Designing a minibinder against a Knr4/Smi1-like protein

We start with a helical minibinder of 92 residues, which rests mainly by its third helix against a Knr4/Smi1-like domain-containing protein from Actinomycetes. All structures here are computed, and the effect of each edit is inferred from those predictions rather than measured.

Here is the target: MSRVCVMTDTGGDVDRPVAEAWARIEAGLGRVLPASLRQLNARATVQEIDAVEAALALRLPQDFRASLRIHNGTDPGPALPPPEPSPVPLTCLCDTSGIIEATRMWRDNHHPEPDWDDPRAWAYAVDTKTLSLNGPVRPIIGSPGALVVGDMNGDVQWLLDFDPAPGGTPGQVVRVDVECTSWDVLAPSWTQLLIRYAEELELYAADPGNSTLRIGGLGPDCEWGGTPADSWGTRPAWLRDVRPRSPDPT

And here is the starting design: MEELFEKFKKHYQRLKYAIEGDVPLEEKEEVLRDAQEFVEEAVKKLEEAIGKDLSEEGKKDAYRVATKISRAQNFIEDLEKVIEKDREERER

Computed backbone of the complex, before any changes:
């Protein structure tokens, strides 16, 4: 029978693609990074997820909520080197309490500089290679429209971005490198990020040369999805026609 | 620990500048050597720390150091590629 005999089938919900992506990730990790598979936490409770929304005064996307119901972040534990590398981003995923802590810290770092929301200043920074922007993301540290879901020592963070630049999607996944000053849209949704990661693990398992994953270092590869060095100085489409404004003391 | 993290930050800045800037080949090579030596020392310290029975705080510190080492190694790889291209161009 093609239809399951449950009471009501409201169909095609968000849960199935998320569960399928996690199953692929778990299989891939089992073949490539078995220590990282063991670092995946158990599910979050509904109460833990509700606490995130209450603490941060925002609603989680349904696919991210479904993902937390499968794995509540990762445990970076003592499974660090020498025997097995950990993959970024999975070893850096926050659990529910970590999301609250990291997002509050993100918000506490918000500093309303004169150019914090000035596309002309961003265009100048991109042109002069002091900022890299890849995709429709507004480069605002501490923005209240961001949820920190991955955190590598505060150096590299993964965000769900609810206030994208023109052409972006609310809930898109953004990688922020606060040390090198680069912002990269990794996927238009959490589900699509999980699918992308599953595909990269499968490519790596078949032939490491076909994957963008860097596996084999002493710690997690926080550069995955990051900006290639030779792309600096190139504006994203949404900023292309903006006349740059040099910062000027006054 | 704060001193070690400040050293990582300085090496990242030097590496990024050497990768992206208009920097003489000899300066790029010096930056590479300095960074490789530093990373080698940091790896030794991390291995000594991991070989012991770590507290929860010690585990967090080891993870932080491992993350910074991984980043430095990625920058070193990128600089090596840039240096190789510069050497090839100089030979012409």
């Amino acid at each position: 029978m093609s239809r399951v005999c449950v009471m009501t089938d409201t169909g095609g919900d968000v849960d199935r693609p998320v569960a399928e992506a996690w199953a692929r990730i778990e299989a891939g990790l089992g073949r490539v990074l078995p220590a990282s598979l063991r670092q995946l936490n158990a599910r979050a409770t509904v109460q833990e997820i509700d606490a995130v929304e209450a603490a941060l005064a925002l609603r989680l996307p349904q696919d991210f909520r479904a993902s937390l119901r499968i794995h509540n972040g990762t445990d970076p534990g003592p499974a660090l080197p020498p025997p097995e590398p950990s993959p970024v981003p999975l070893t850096c995923l926050c659990d529910t309490s970590g999301i609250i802590e990291a997002t509050r810290m993100w918000r506490d770092n918000h500093h309303p500089e004169p150019d914090w929301d000035d596309p002309r200043a961003w265009a100048y920074a991109v042109d002069t290679k002091t900022l890299s922007l890849n995709g429709p993301v507004r480069p605002i540290i501490g923005s209240p429209g961001a949820l920190v879901v991955g955190d590598m020592n505060g150096d590299v963070q993964w965000l769900l971005d609810f206030d994208p630049a023109p052409g972006g999607t609310p809930g898109q996944v953004v990688r922020v490198d606060v040390e090198c000053t680069s912002w990269d849209v990794l996927a238009p949704s959490w589900t699509q990020l999980l699918i992308r990661y599953a595909e990269e693990l499968e490519l790596y398992a078949a032939d490491p040369g076909n994957s963008t994953l860097r596996i084999g270092g002493l710690g997690p590869d926080c550069e995955w999805g990051g900006t290639p060095a030779d792309s600096w100085g190139t504006r994203p489409a949404w900023l292309r026609d903006v006349r740059p404004r040099s910062p000027d003391p006054t | 620990m704060e001193e070690l993290f400040e050293k990582f930050k300085k090496h990242y800045q030097r590496l990024k500048y050497a990768i992206e800037g208009d920097v003489p080949l000899e300066e790029k090579e010096e930056v590479l050597r300095d960074a490789q030596e530093f990373v080698e020392e940091a790896v030794k310290k991390l291995e000594e720390a991991i070989g012991k029975d770590l507290s929860e705080e010690g585990k967090k510190d080891a993870y932080r150091v491992a993350t910074k080492i991984s980043r430095a190694q990625n920058f070193i790889e990128d600089l090596e590629k840039v240096i190789e291209k510069d050497r090839e161009e100089r030979e012409r």

Along the binder's helix 3, K68 forms a salt bridge with target D155, R71 pairs with target D177 and E223, and E77 and D78 pair with target R214. Binder Y63, I69 and S70 lie against target loops. Helix 2 touches target P81 and L218, while helix 1 reaches target W232 through K16 and E20. Each mutant edits the binder and is compared with the best design so far.

1. We begin with I50A/S70H, and the predicted effect is neutral. In helix 2, I50 rests against target P81, whereas the shorter alanine only grazes target L80. In helix 3, S70 contacts target G219 and hydrogen-bonds to the backbone of P220; histidine lies against target G217 instead. Binder Y12 also gains contact with target E179. The gains may offset the losses, and we keep the starting design.

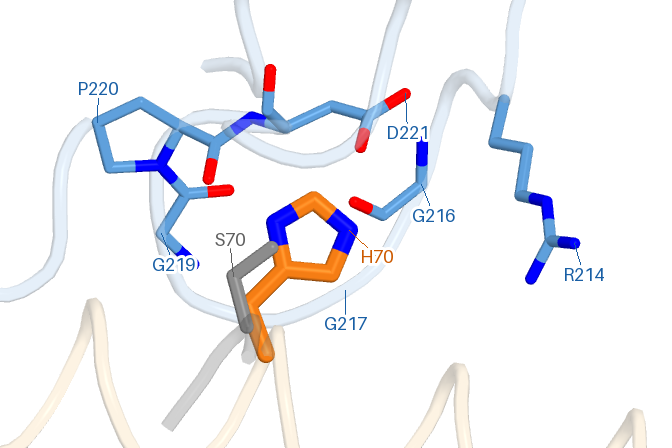
S70H is shown near target G217, G219 and P220, with the old side chain in gray, the new one in orange and target residues in blue. In every panel, a dashed line is a polar contact in that particular model; the text counts only contacts that most of the models share.

2. Y12N/A66W is predicted to stabilize the complex greatly. In helix 1, Y12 hardly reaches target E179, but asparagine sits against it and forms a hydrogen bond, as suits an amide beside a carboxylate. In helix 3, position 66 trades faint contact with target L218 and G219 for faint contact with S86. The whole binder shifts: its Q13 bonds to the backbone of target E179, its Y17 meets target K129, and its K68 settles against target D155. Some links go, including the salt bridge from binder R71 to target E223. Closer engagement of helix 1 is a plausible explanation, though we cannot credit either edit alone. Both carry forward.

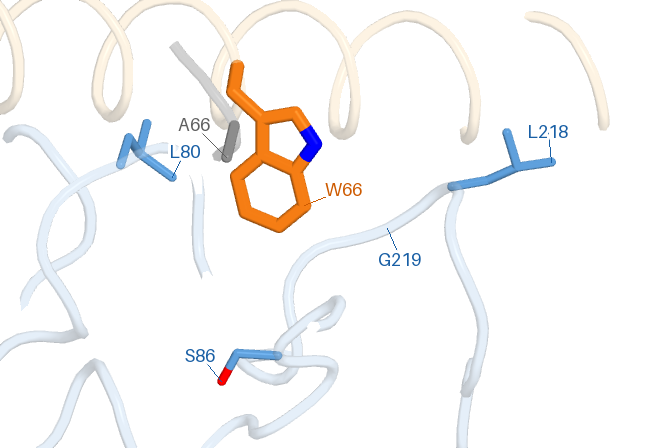
A66W is shown with target L80, S86, L218 and G219.

3. For E20V/S70E, the predicted effect is negative. Valine keeps the contact that E20 makes with target W232 and adds target A229. At position 70, serine skims the target loop from G217 to G219, and glutamate only skims L218. These contacts do not clearly explain the loss, although a charge without a partner beside that loop could be costly. We keep neither edit.

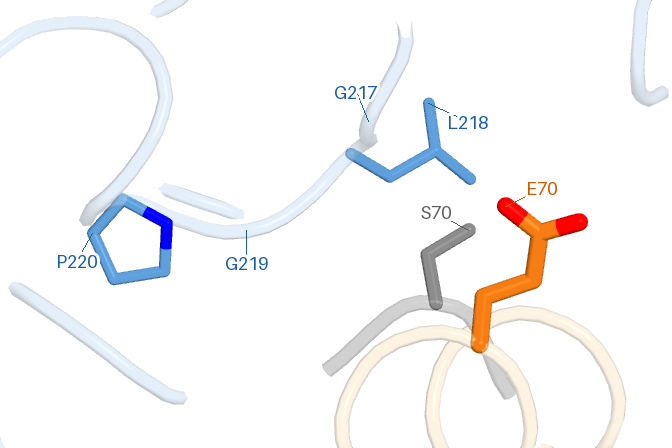
S70E is shown beside the target loop from G217 to P220.

4. Y17F/Y63E has a positive predicted effect. Without the hydroxyl, the ring at position 17 still lies against target K129 and now meets target W232 too, a natural partner for an aromatic side chain. Y63 only brushes target P76, P78 and T91, whereas glutamate fits against A79 and L80, presumably through its methylene groups. The binder shifts again, giving up contacts made by its I50, K59 and R64. In exchange, binder K16 gains a salt bridge to target D177, and binder E20 engages target T227 and W232. The benefit may come from this wider rearrangement, and both edits join the best design so far.

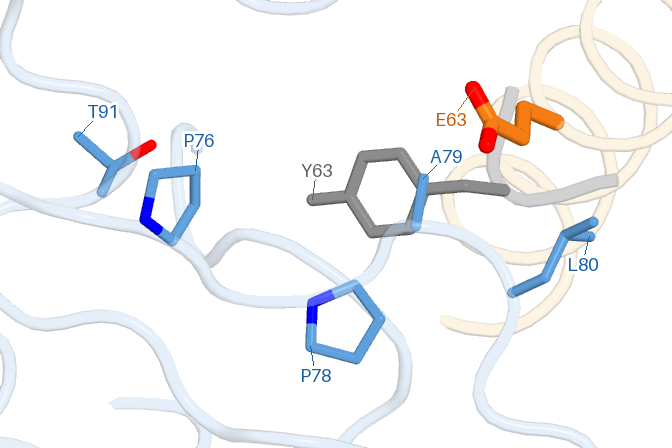
Y63E is shown among target P76, P78, A79, L80 and T91.

5. Now take K16V, which is predicted to destabilize the complex severely. The lysine, in helix 1, forms salt bridges with target D177 and E223, hydrogen-bonds to S182 and lies along C180. With valine, the binder can no longer be placed with confidence. We can infer that this acidic patch favors a long, positively charged side chain, and valine offers neither reach nor charge. K16 stays.

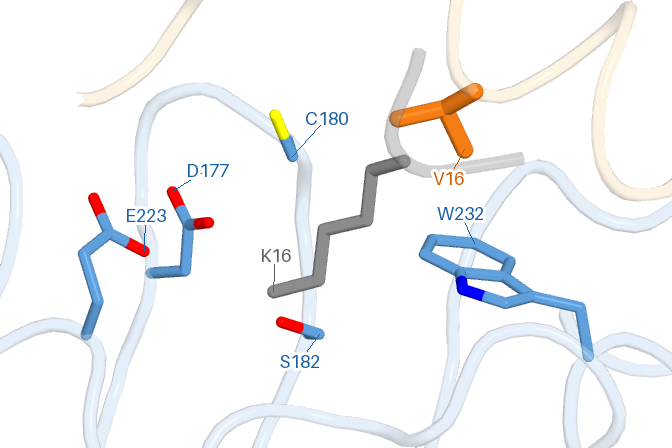
K16V is shown with target D177, C180, S182 and E223.

6. The predicted effect of F17R/S70Y is negative. Arginine holds on to target W232 but lacks phenylalanine's contact with target K129. At position 70, serine sits against target L218, while the much larger tyrosine meets target P87 instead. Either exchange could spoil the fit, and we set both aside.

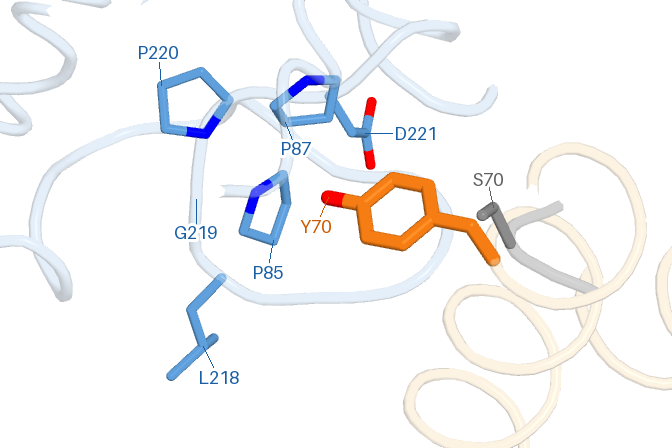
S70Y is shown with target P85, P87 and the loop from L218 to D221.

7. With N12K, the predicted effect is strongly negative. Lysine replaces asparagine's hydrogen bond to target E179 with a salt bridge and also touches target C180, so the contacts alone do not explain the result. Perhaps the longer chain fits poorly, or its charge is unwelcome among the binder's other basic residues. A new salt bridge, then, does not guarantee a better design. We keep N12.

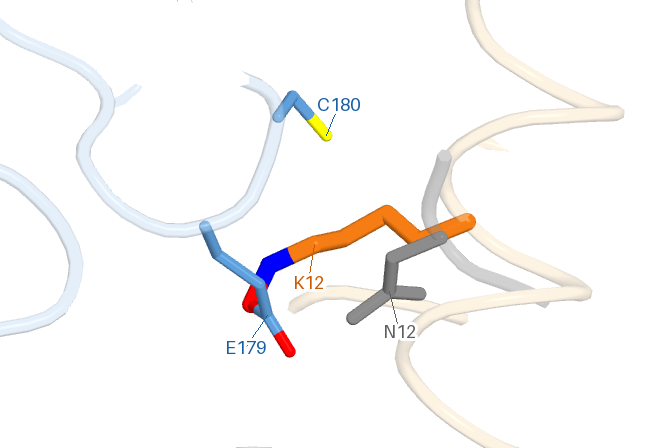
N12K is shown next to target E179 and C180.

8. G58D leaves the predicted stability about where it is. Neither glycine nor aspartate at this helix 3 position makes lasting contact with the target, which probably explains the indifference. A backbone hydrogen bond appears between binder R64 and target N153 without evident benefit, and G58 remains.

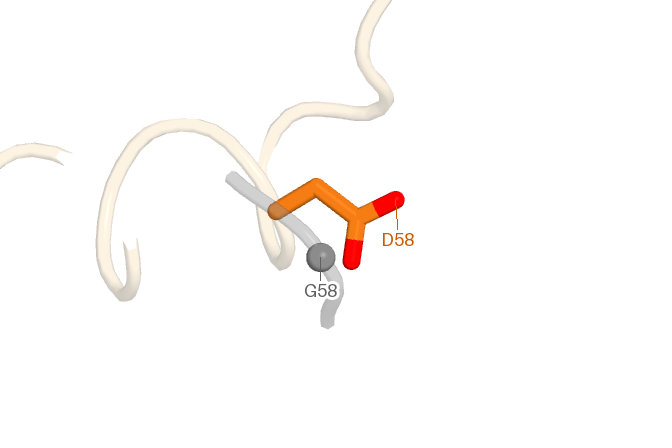
G58D is shown with no target residue close enough to be drawn.

9. G21A is predicted to stabilize the complex. In the loop after helix 1, glycine scarcely reaches target W232, while alanine rests against it. The added methyl group probably fills a small space beside the indole ring. Because this edit comes alone, we can give it the credit, and A21 enters the best design so far.

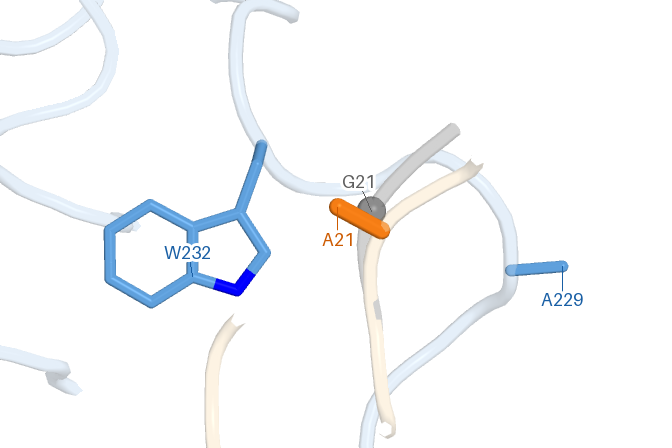
G21A is shown with target A229 and W232.

10. A62R/K68R, both in helix 3, is predicted to destabilize the complex. Position 62 only grazes target L80 with either side chain, and R68 keeps lysine's salt bridges to target D155 and E179. Elsewhere, binder A21 loses target W232, binder R71 loses target M152, and binder T67 swaps close packing with target N153 for a hydrogen bond. The larger side chains may disturb the surrounding fit, and neither is kept.

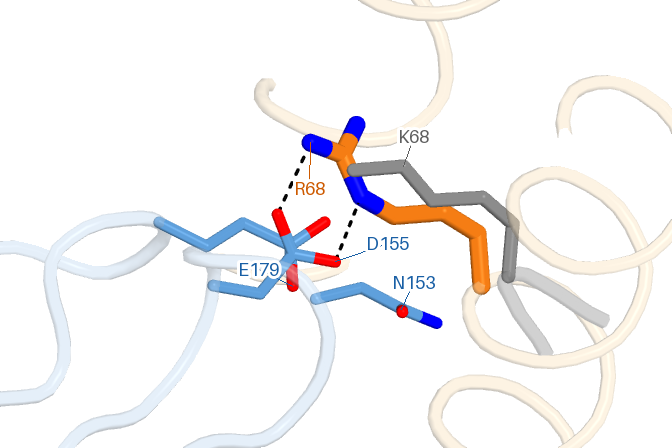
K68R is shown with target N153, D155 and E179.

11. K16N/N74L has a large negative predicted effect. N16 still touches target C180, but the salt bridges to D177 and E223 are gone. In helix 3, N74 makes backbone hydrogen bonds with target R214 and L218; leucine gives these up and lies against the charged target E223. Binder F17 also loses target K129 and W232. The result agrees with K16V, though the lost bonds at position 74 may contribute too. We drop both edits.

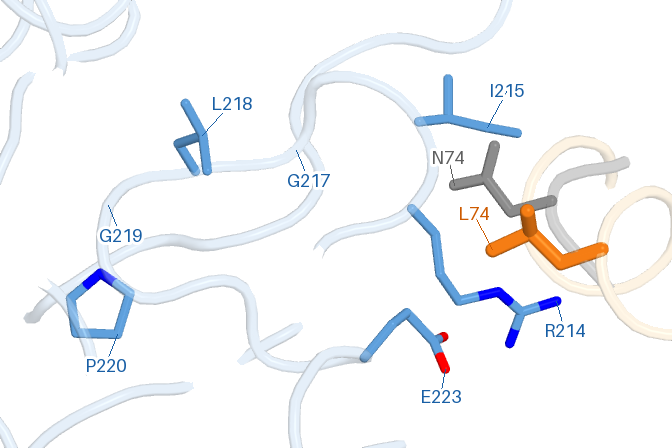
N74L is shown with target R214, L218 and E223 and neighboring loop residues.

12. A21L is predicted to destabilize the complex sharply. Leucine contacts target W232 just as alanine does, but helix 1 loses other links: binder K16 to target E223, binder F17 to target K129, and the hydrogen bond from binder E20 to target T227. There seems to be room here for a methyl group, while a bulkier chain may push the helix out of place. A21 stays.

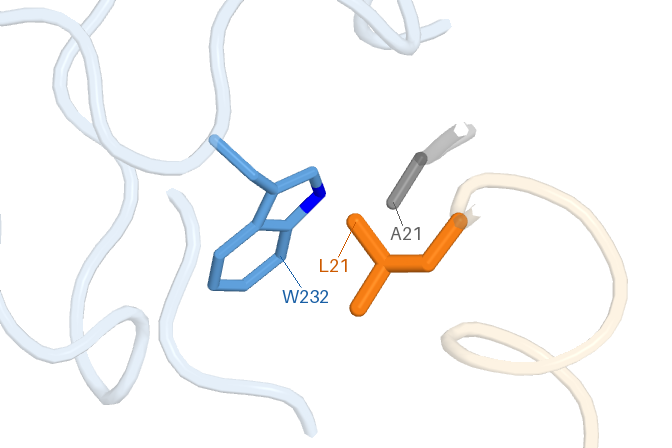
A21L is shown beside target W232.

13. For T67S, we see essentially no predicted change. Threonine, in helix 3, lies against target M152 and N153. Serine, lacking the methyl group, loses M152 but keeps N153 and hydrogen-bonds to it. That looks like an even trade, and we continue with T67.

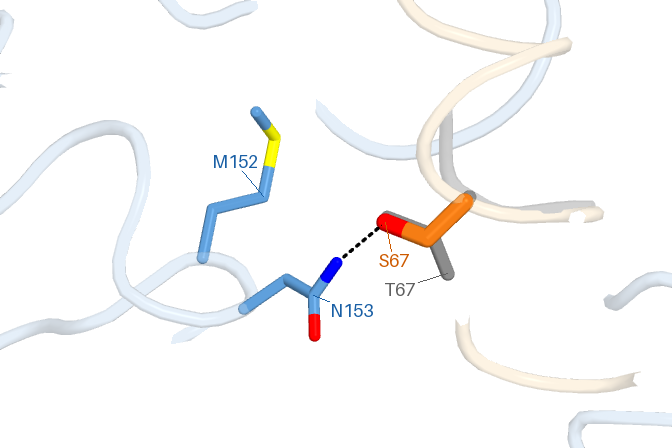
T67S is shown with target M152 and N153.

14. The predicted effect of F8N/K68R is neutral. Position 8, in helix 1, is at the edge of the interface, and either residue only brushes target E179. R68 preserves the salt bridges to target D155 and E179, although it sits less snugly against D155, and binder R71 loses target M152. Arginine is apparently tolerated in this combination, but the best design so far is unchanged.

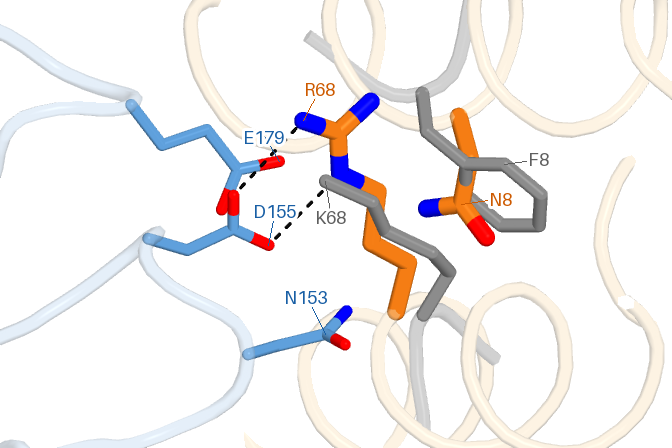
K68R and F8N are shown with target N153, D155 and E179.

15. Put together, T67S/K68R is predicted to destabilize the complex. S67 now makes only glancing contact with target M152 and N153, and R68 keeps target D155 but loses the salt bridge to E179. Since T67S alone is neutral, the cost probably comes from the arginine or from changing these neighbors together. We retain T67 and K68.

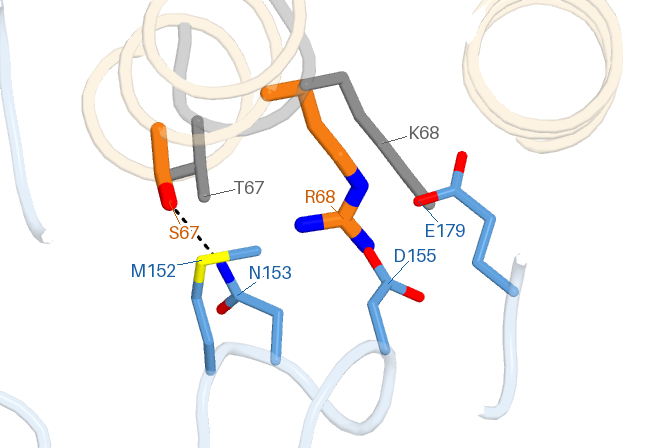
K68R and T67S are shown with target M152, N153, D155 and E179.

16. For K7E/K68R, the predicted effect is strongly negative. Position 7, in helix 1, has no persistent target contact before or after, and R68 maintains the salt bridges to target D155 and E179. Binder T67 trades packing against target N153 for a hydrogen bond. Such modest changes do not account for so large a loss. The charge reversal might affect the binder's own helix or its attraction to an acidic surface, but that is conjecture. Neither edit is kept.

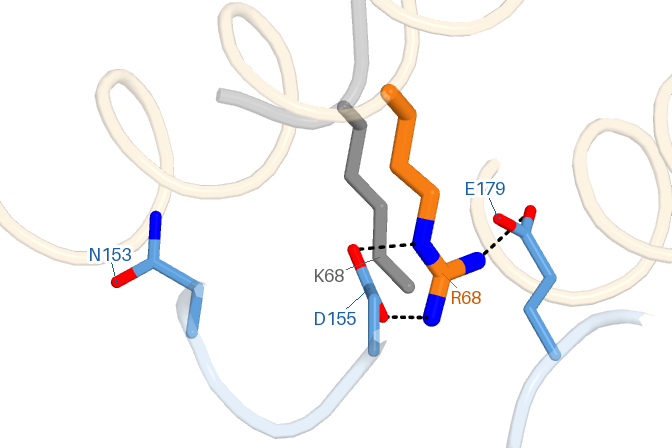
K68R is shown near target N153, D155 and E179.

The best design overall is mutant 9, which carries Y12N/Y17F/G21A/Y63E/A66W. Its interface is modelled with confidence, and its complex is predicted to be far more stable than the one we start with.

Here is its sequence: MEELFEKFKKHNQRLKFAIEADVPLEEKEEVLRDAQEFVEEAVKKLEEAIGKDLSEEGKKDAERVWTKISRAQNFIEDLEKVIEKDREERER

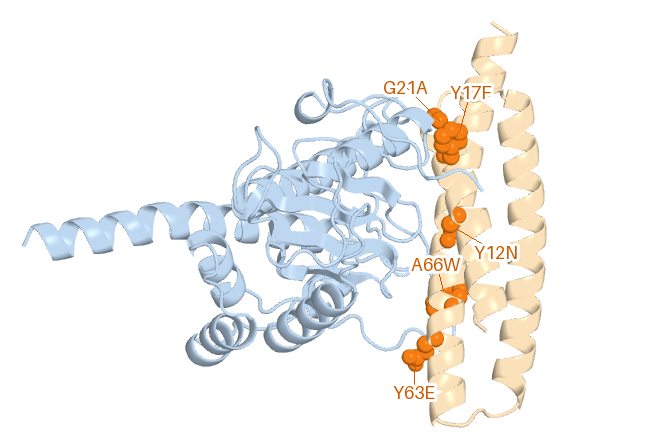
The whole final complex is shown with the target in pale blue, the binder in pale orange and the side chains that differ from the start as orange spheres.

So what does this target want from a binder? The predictions favor positive charges facing its acidic patch of D155, D177, E179 and E223, supplied by binder K16, K68 and R71, with the most direct evidence for K16. Beside target E179, they favor a short, neutral amide at binder position 12. Around target W232, they favor an aromatic ring at binder position 17 and a small alanine at 21, with binder E20 offering hydrogen bonds.

Along helix 3, the favored design sets E63 against target A79 and L80, W66 against target P83 and L218, and a small hydroxyl-bearing residue at 67 against target N153. Binder N74, E77 and D78 meet target R214 with polar and acidic groups. The individual worth of most of these helix 3 contacts remains untested.

The predictions argue against removing the charge at binder position 16, or placing lysine at 12 or leucine at 21. More tentatively, because these edits always come with another, they give no reason to enlarge S70 or to replace K68 with arginine. Above all, they favor side chains that make their own contact while leaving their neighbors' contacts in place.